# Substitutions in a minibinder against a Hymenobacter helix-turn-helix transcriptional regulator

The starting design was a 71-residue minibinder that laid two helices against a helix-turn-helix transcriptional regulator from Hymenobacter. All structures were predicted and all outcomes computed at the binding interface, with nothing measured.

Target: MTRKRIIMDWYALSDMAAVREIGRNLQLIRLNQDISQQELAVQTGVSRFTISQVENGRPASTLTLVQLLRALGRLDVLEVLEESATISPLQAARLVGQQRQRARRRDEDASTTGL

Starting binder: SVEEELAAADKLDDEWIDIFDPINDAIDAMAADPAVSKETTERANDIKDRIVLAINDAMNDLHRRLRARLQ

Co-folded model of the target and the binder:
């Protein structure tokens, strides 16, 4: 998957433009299914005002975003947010240092015995 | 009736859209205007967004309560 090209297009956007792009894509998802804003509102309990604002790139809660995607059968869109715990070598060294301090306090006795 | 109240709530949704569309357009114009500082545009947008989010919450709650009374 060519993640770099998608990320580069979004990096050219201001935050406001990125929010508008999210709204535009949500609108396209709804329109591709021939679902009206009113039908989506009935299905979700989200007001048509809110759906209109979201689709026109205006603010909404993260909960609203999830509700709309669920009703559209497109929660798969959120898979792009999935992340593994991949940390920098520096952050890994910091975590190892913290674990060594705790492990030294407890595991020092076990290590001495096991030798 | 609950149906009449839902129709009134839908009409109120349309009225909120009519109110905020020109406000959002004005803020978009501010963002594109080199004579307007980025800070001023961001402050105007933040004020508007806080109001919009409050209206979102209120209208969502209204529709939810009315639809619960249908069944």
């Amino acid at each position: 998957m060519t993640r770099k090209r998608i990320i580069m297009d979004w990096y050219a956007l201001s935050d406001m433009a990125a929010v508008r792009e999210i709204g535009r894509n949500l609108q396209l998802i709804r329109l591709n299914q021939d679902i009206s804003q009113q039908e989506l509102a009935v299905q979700t309990g989200v007001s048509r005002f809110t759906i209109s604002q979201v689709e026109n790139g205006r603010p909404a809660s993260t909960l609203t975003l999830v509700q709309l995607l669920r009703a559209l059968g497109r929660l798969d869109v959120l898979e792009v947010l999935e992340e593994s715990a991949t940390i920098s070598p520096l952050q890994a060294a910091r975590l190892v240092g913290q674990q060594r301090q705790r492990a030294r306090r407890r595991d020092e006795d076990a290590s001495t015995t096991g030798l | 009736s609950v149906e009449e109240e839902l129709a009134a709530a839908d009409k109120l949704d349309d009225e909120w859209i009519d109110i905020f569309d020109p406000i959002n357009d004005a803020i978009d114009a501010m963002a594109a205007d080199p004579a307007v500082s980025k800070e001023t545009t961001e402050r105007a947008n933040d004020i508007k967004d806080r109001i919009v989010l409050a209206i979102n919450d209120a209208m969502n709650d209204l529709h939810r309560r009315l639809r619960a009374r249908l069944q």

Binder residues Asp13, Trp16, Ile17 and Phe20 on helix 1, with Val52 and Ile55 on helix 2, surrounded the target's Phe49. Helix 1 also paired acidic side chains with target Arg20, Arg48 and Arg58, while helix 2 ran along the target loops bearing Ser47 and Pro59. Each variant was made from, and compared with, the best design so far, termed the incumbent.

## 1. Positions 10 and 28

The first variant had tyrosine in place of Asp10 and glutamate in place of Asp28, both on helix 1. Asp10 had hydrogen-bonded to target Gln38, and Asp28 had formed salt bridges with target Arg20 and Arg58. Predicted binding was essentially unchanged, and the starting design was kept. The tyrosine rested against Gln38 and the glutamate only grazed Arg58, suggesting that the original polar contacts were dispensable.

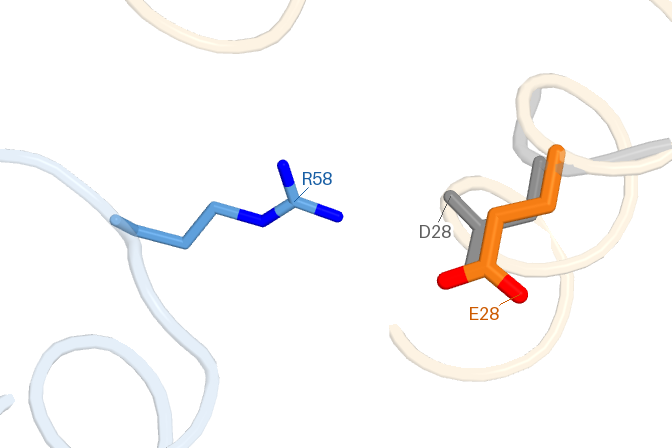
Glutamate (orange) in place of Asp28 (gray) near target Arg58 (blue), with the old binder overlaid on the new pose. Only one of the repeated predictions is pictured each time, with dashes for its possible hydrogen bonds; the discussion ignores those that don't recur across predictions.

## 2. Position 56

Serine was put in place of Asn56, a helix 2 residue that hydrogen-bonded to target Thr50 and the backbone of target Pro59. This was predicted to improve binding and became the incumbent. Serine kept the Thr50 contacts but lost the backbone bond, so the contacts did not explain the gain.

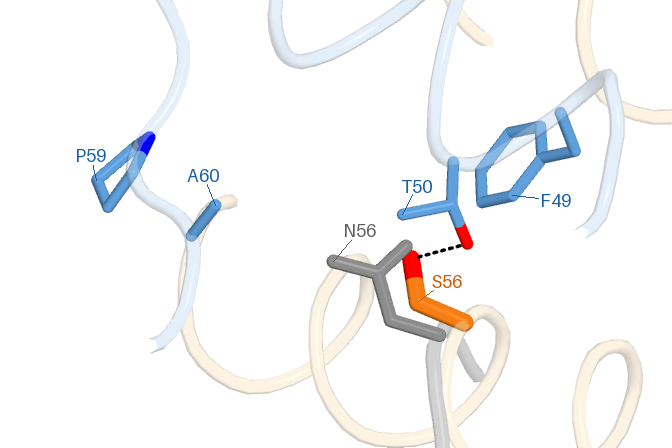
Serine in place of Asn56, with target Thr50 and Pro59.

## 3. Positions 56 and 60

Asparagine returned in place of Ser56, beside target Thr50, together with phenylalanine in place of Asn60, which had touched target Val46 and hydrogen-bonded to Ser47 and Thr50. Predicted binding was greatly reduced, and both were discarded. The complex could not be modelled reliably. Reversing the earlier gain probably contributed, and an aromatic ring could not supply Asn60's hydrogen bonds.

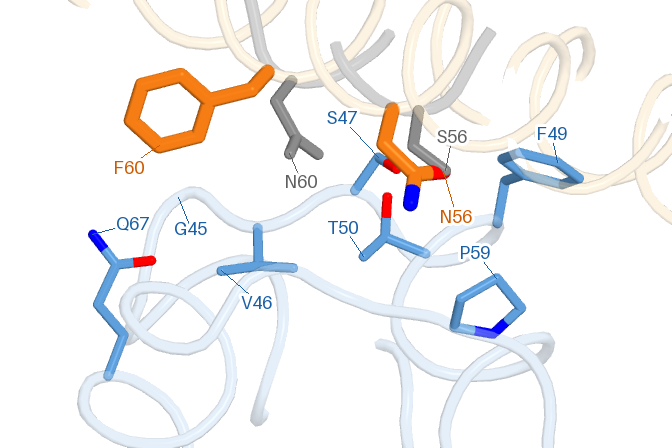
Phenylalanine in place of Asn60 and asparagine in place of Ser56, near target Ser47 and Thr50.

## 4. Position 49

Lysine was tried in place of Asp49, which lay against target Pro59 from helix 2. The substitution was predicted to impair binding and was dropped. Lysine still touched Pro59, so the cost may have come from positive charge near target Arg58.

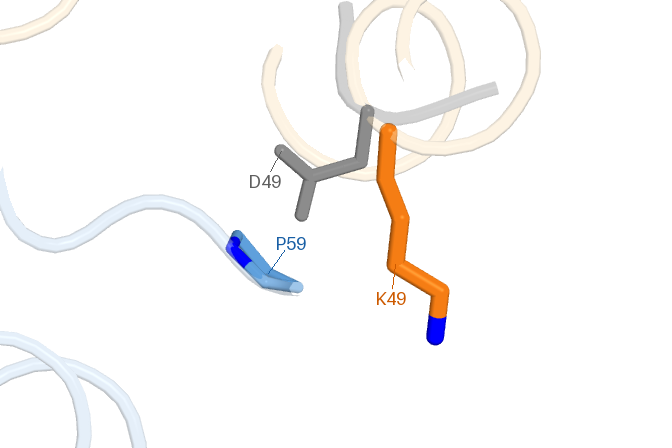
Lysine in place of Asp49, beside target Pro59.

## 5. Position 60

This variant carried serine in place of Asn60, the helix 2 partner of target Val46, Ser47 and Thr50. Predicted binding was about the same, and the incumbent stood. Serine retained only the hydrogen bond to the Ser47 backbone, which may have been sufficient here.

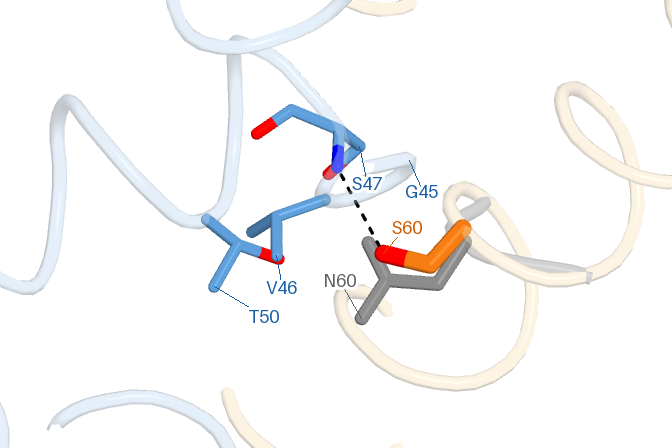
Serine in place of Asn60, with target Val46, Ser47 and Thr50.

## 6. Positions 17, 52 and 67

Glutamate in place of Ile17, tryptophan in place of Val52 and isoleucine in place of Arg67 came together. On the target, Ile17 had contacted Phe49 and Ser52, Val52 had contacted Phe49 and Gln53, and Arg67 had contacted Val42. Predicted binding was sharply reduced, and none was kept. No dependable pose emerged. Charge and bulk beside Phe49 were plausible causes, but could not be separated from the third substitution.

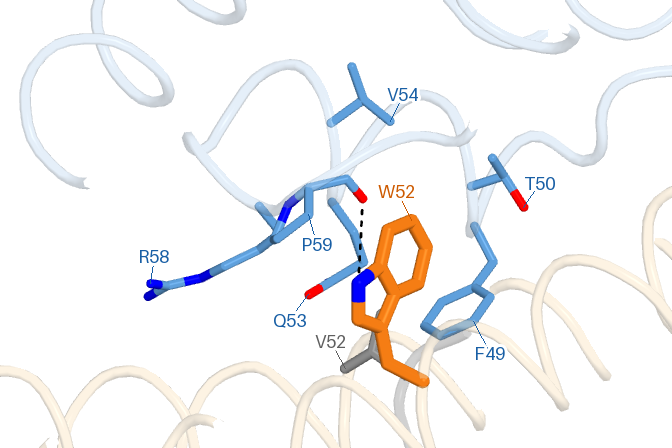
Tryptophan in place of Val52, near target Phe49 and Gln53.

## 7. Positions 13 and 28

Helix 1 received glutamine in place of Asp13, which lay against target Arg48 and Phe49, and glutamate in place of Asp28, the partner of target Arg20 and Arg58. The pair was predicted to impair binding and was set aside. Glutamine added hydrogen bonds to the target backbone, glutamate bridged only Arg20, and binder His63 lost contact with target Ser47. The extra hydrogen bonds apparently did not offset the other changes.

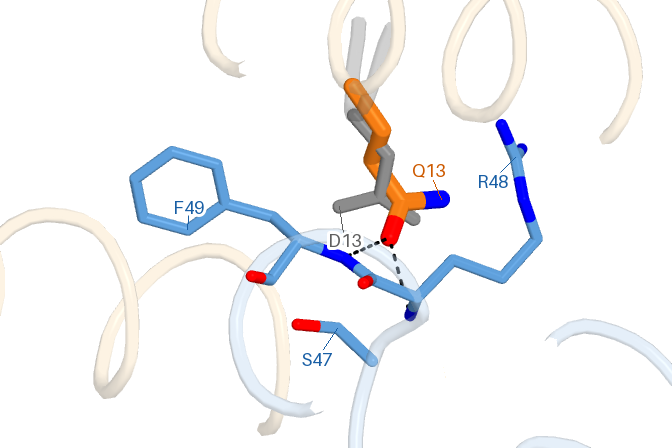
Glutamine in place of Asp13, with target Ser47, Arg48 and Phe49.

## 8. Positions 10, 14 and 27

Lysine in place of Asp10, isoleucine in place of Asp14 and arginine in place of Ile27 all fell on helix 1. The original residues had, respectively, hydrogen-bonded to target Gln38, formed a salt bridge with target Arg48 and brushed target Met16. Predicted binding was greatly reduced, and the incumbent remained. The binder's placement was uncertain. Removing two acids and adding two bases probably suited this arginine-rich surface poorly.

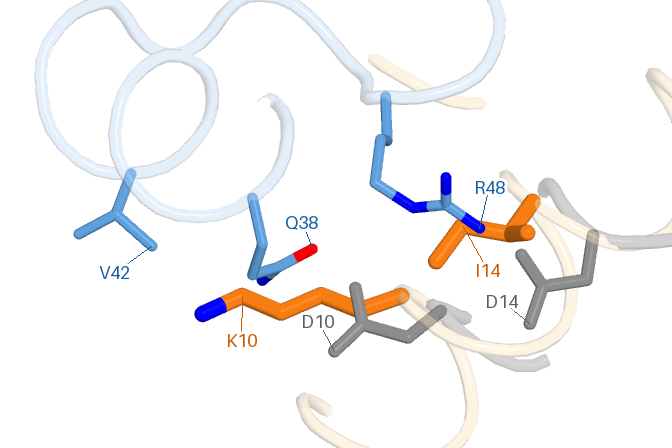
Isoleucine in place of Asp14 and lysine in place of Asp10, overlaid on the earlier pose near target Gln38 and Arg48.

## 9. Position 28

Glutamate was tested alone in place of Asp28, which bridged target Arg20 and Arg58. Predicted binding was effectively unchanged, and aspartate stayed. Glutamate made no lasting target contact, while binder Arg64 gained a hydrogen bond to target Gln67. Either the salt bridges contributed little or the new bond compensated.

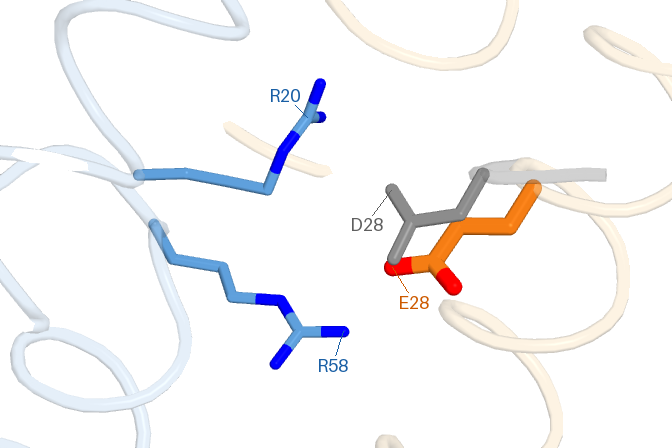
Glutamate in place of Asp28, with target Arg20 and Arg58.

## 10. Position 13

Tryptophan was introduced in place of Asp13, next to target Arg48 and Phe49. It was predicted to impair binding severely and was rejected. No reliable arrangement of the complex was found, possibly because the large indole did not fit beside Phe49.

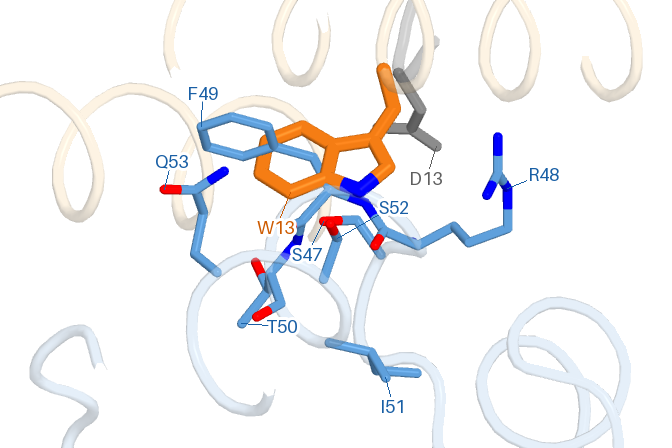
Tryptophan in place of Asp13, overlaid on the earlier pose near target Arg48 and Phe49.

## 11. Positions 28 and 41

Glutamate in place of Asp28, the partner of target Arg20 and Arg58, was combined with isoleucine in place of Thr41, a helix 2 residue without consistent target contact. Predicted binding was largely unchanged, and neither was adopted. Glutamate kept the Arg20 bridge and isoleucine found no stable partner, suggesting that both positions were peripheral.

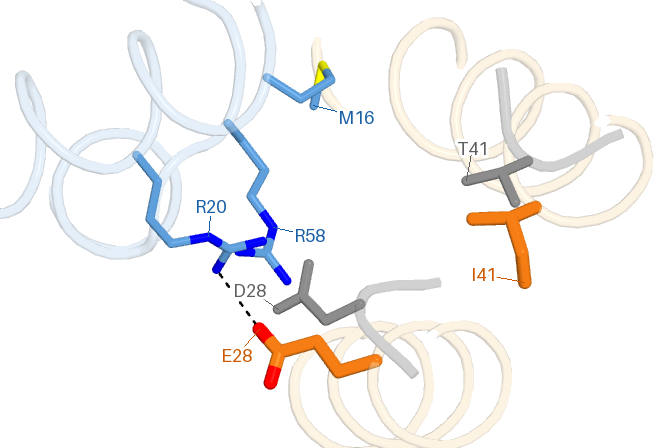
Glutamate in place of Asp28 and isoleucine in place of Thr41, with target Met16, Arg20 and Arg58.

## 12. Positions 48 and 49

Helix 2 received valine in place of Lys48, which sat near the likewise positive target Arg58, and asparagine in place of Asp49, which touched target Pro59. Predicted binding was greatly improved, and this variant became the incumbent.

Target Arg58 now lay against binder Val48 and Val52 and hydrogen-bonded to binder Asn45 and Asn49, giving up its bridge to Asp28. Asn49 also kept the Pro59 contact. Relief of charge repulsion and a closer fit around the arginine were likely reasons, although neither substitution was tested alone.

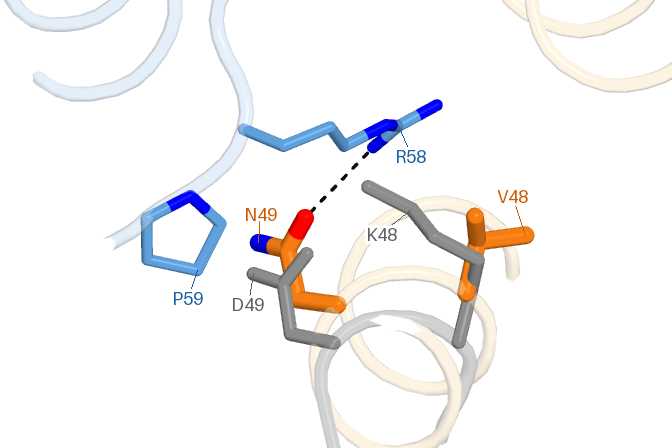
Valine in place of Lys48 and asparagine in place of Asp49, with target Arg58 and Pro59.

## 13. Positions 56 and 59

This variant had leucine in place of Ser56, which hydrogen-bonded to target Thr50, and tyrosine in place of Met59, which skimmed target Ser47. The combination was predicted to impair binding strongly and was dropped. Both new helix 2 side chains reached target Phe49, but binder Val52 lost contact with it and position 56 lost its hydrogen bond. The added hydrophobic bulk may have displaced better interactions.

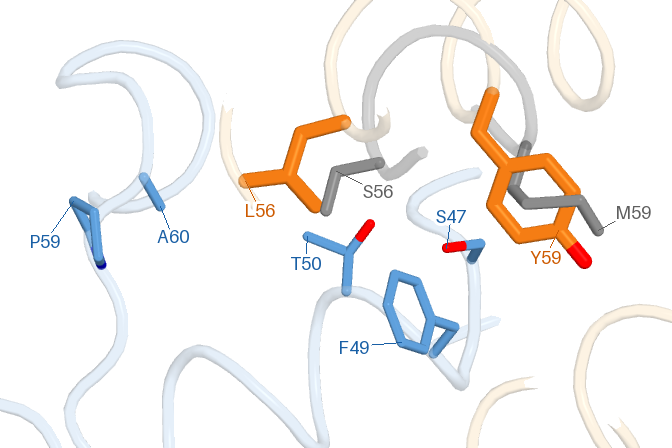
Leucine in place of Ser56 and tyrosine in place of Met59, with target Ser47, Phe49 and Thr50.

## 14. Positions 14 and 52

Tyrosine in place of Asp14, the salt-bridge partner of target Arg48, accompanied isoleucine in place of Val52, which touched target Phe49, Gln53 and Arg58. Predicted binding was much reduced, and the incumbent was retained. The binder could not be placed with confidence. Loss of the bridge, crowding near Phe49, or both could have been responsible.

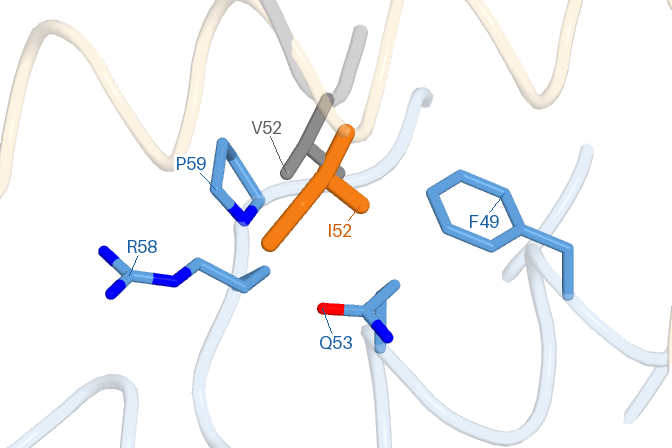
Isoleucine in place of Val52, overlaid on the earlier pose near target Phe49, Gln53 and Arg58.

## 15. Positions 10, 31 and 56

The substitutions were asparagine in place of Asp10, glutamate in place of Ala31 and glutamine in place of Ser56. Asp10 by then only grazed target Gln38, Ala31 on helix 1 had no regular partner, and Ser56 hydrogen-bonded to target Thr50. Predicted binding was improved, and all three were carried forward.

Asn10 remained marginal, while Glu31 took over the bridge to target Arg20 from binder Asp28. Gln56 lay against target Phe49, Thr50 and Ala60 and hydrogen-bonded to the Pro59 backbone. Its combination of reach and a polar tip may have helped, as may the relocated bridge.

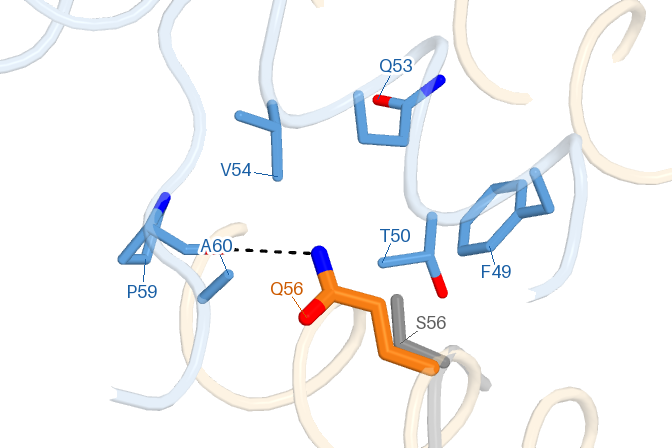
Glutamine in place of Ser56, with target Phe49, Thr50, Pro59 and Ala60.

## 16. Position 55

Tryptophan was put in place of Ile55, a helix 2 contact of target Phe49. Predicted binding was greatly reduced, and isoleucine stayed. Tryptophan still touched Phe49, but binder Val52 no longer did, suggesting that the larger side chain disturbed the shared packing.

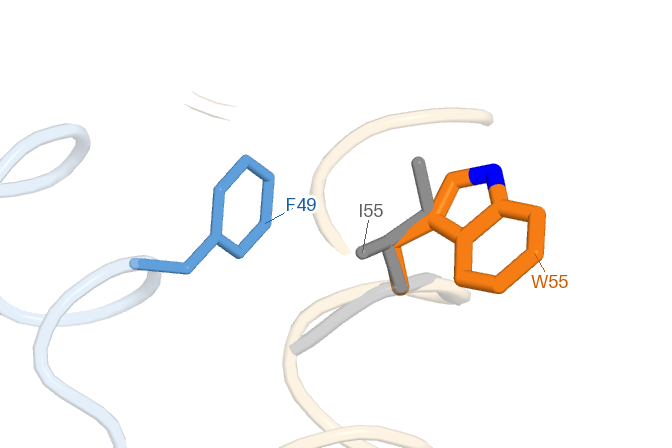
Tryptophan in place of Ile55, beside target Phe49.

## 17. Positions 31 and 55

Valine was introduced in place of both Glu31, which bridged target Arg20, and Ile55, which touched target Phe49. Predicted binding was roughly unchanged, and the incumbent was kept. Val55 maintained the Phe49 contact and Val31 brushed target Met16. Binder Asp28 resumed the Arg20 bridge, perhaps covering for the missing glutamate.

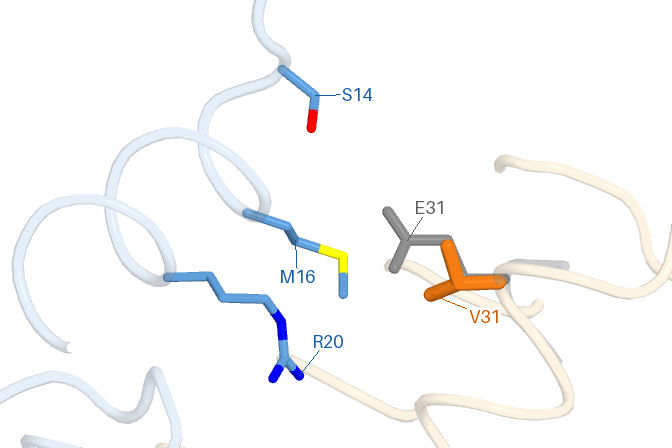
Valine in place of Glu31, with target Met16 and Arg20.

## The final design and what the predictions favored

Variant 15 was the best overall: SVEEELAAANKLDDEWIDIFDPINDAIDAMEADPAVSKETTERANDIVNRIVLAIQDAMNDLHRRLRARLQ

It differed from the start by Asn10, Glu31, Val48, Asn49 and Gln56. Its predicted binding was greatly improved, and its interface was modelled with confidence.

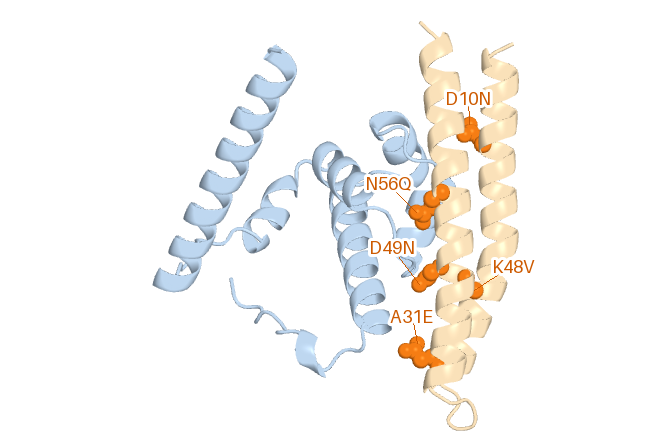
The final complex, with the target pale blue, the binder pale orange and side chains differing from the start as orange spheres.

The predictions favored a snug hydrophobic enclosure of target Phe49 by binder Trp16, Ile17, Phe20, Val52 and an isoleucine or valine at 55. Around target Arg58, they favored neutral partners, with valine at binder position 48 for packing and asparagine at 49 for hydrogen bonding. The better designs also kept Asp14 opposite target Arg48 and hydrogen-bonding side chains at binder positions 56 (glutamine or serine) and 60 (asparagine or serine). Positions 10, 28, 31 and 41 tolerated some change.

The predictions disfavored tryptophan at binder position 13 or 55, lysine at 49, and combinations that added bulk around target Phe49 or positive charge facing the target's arginines.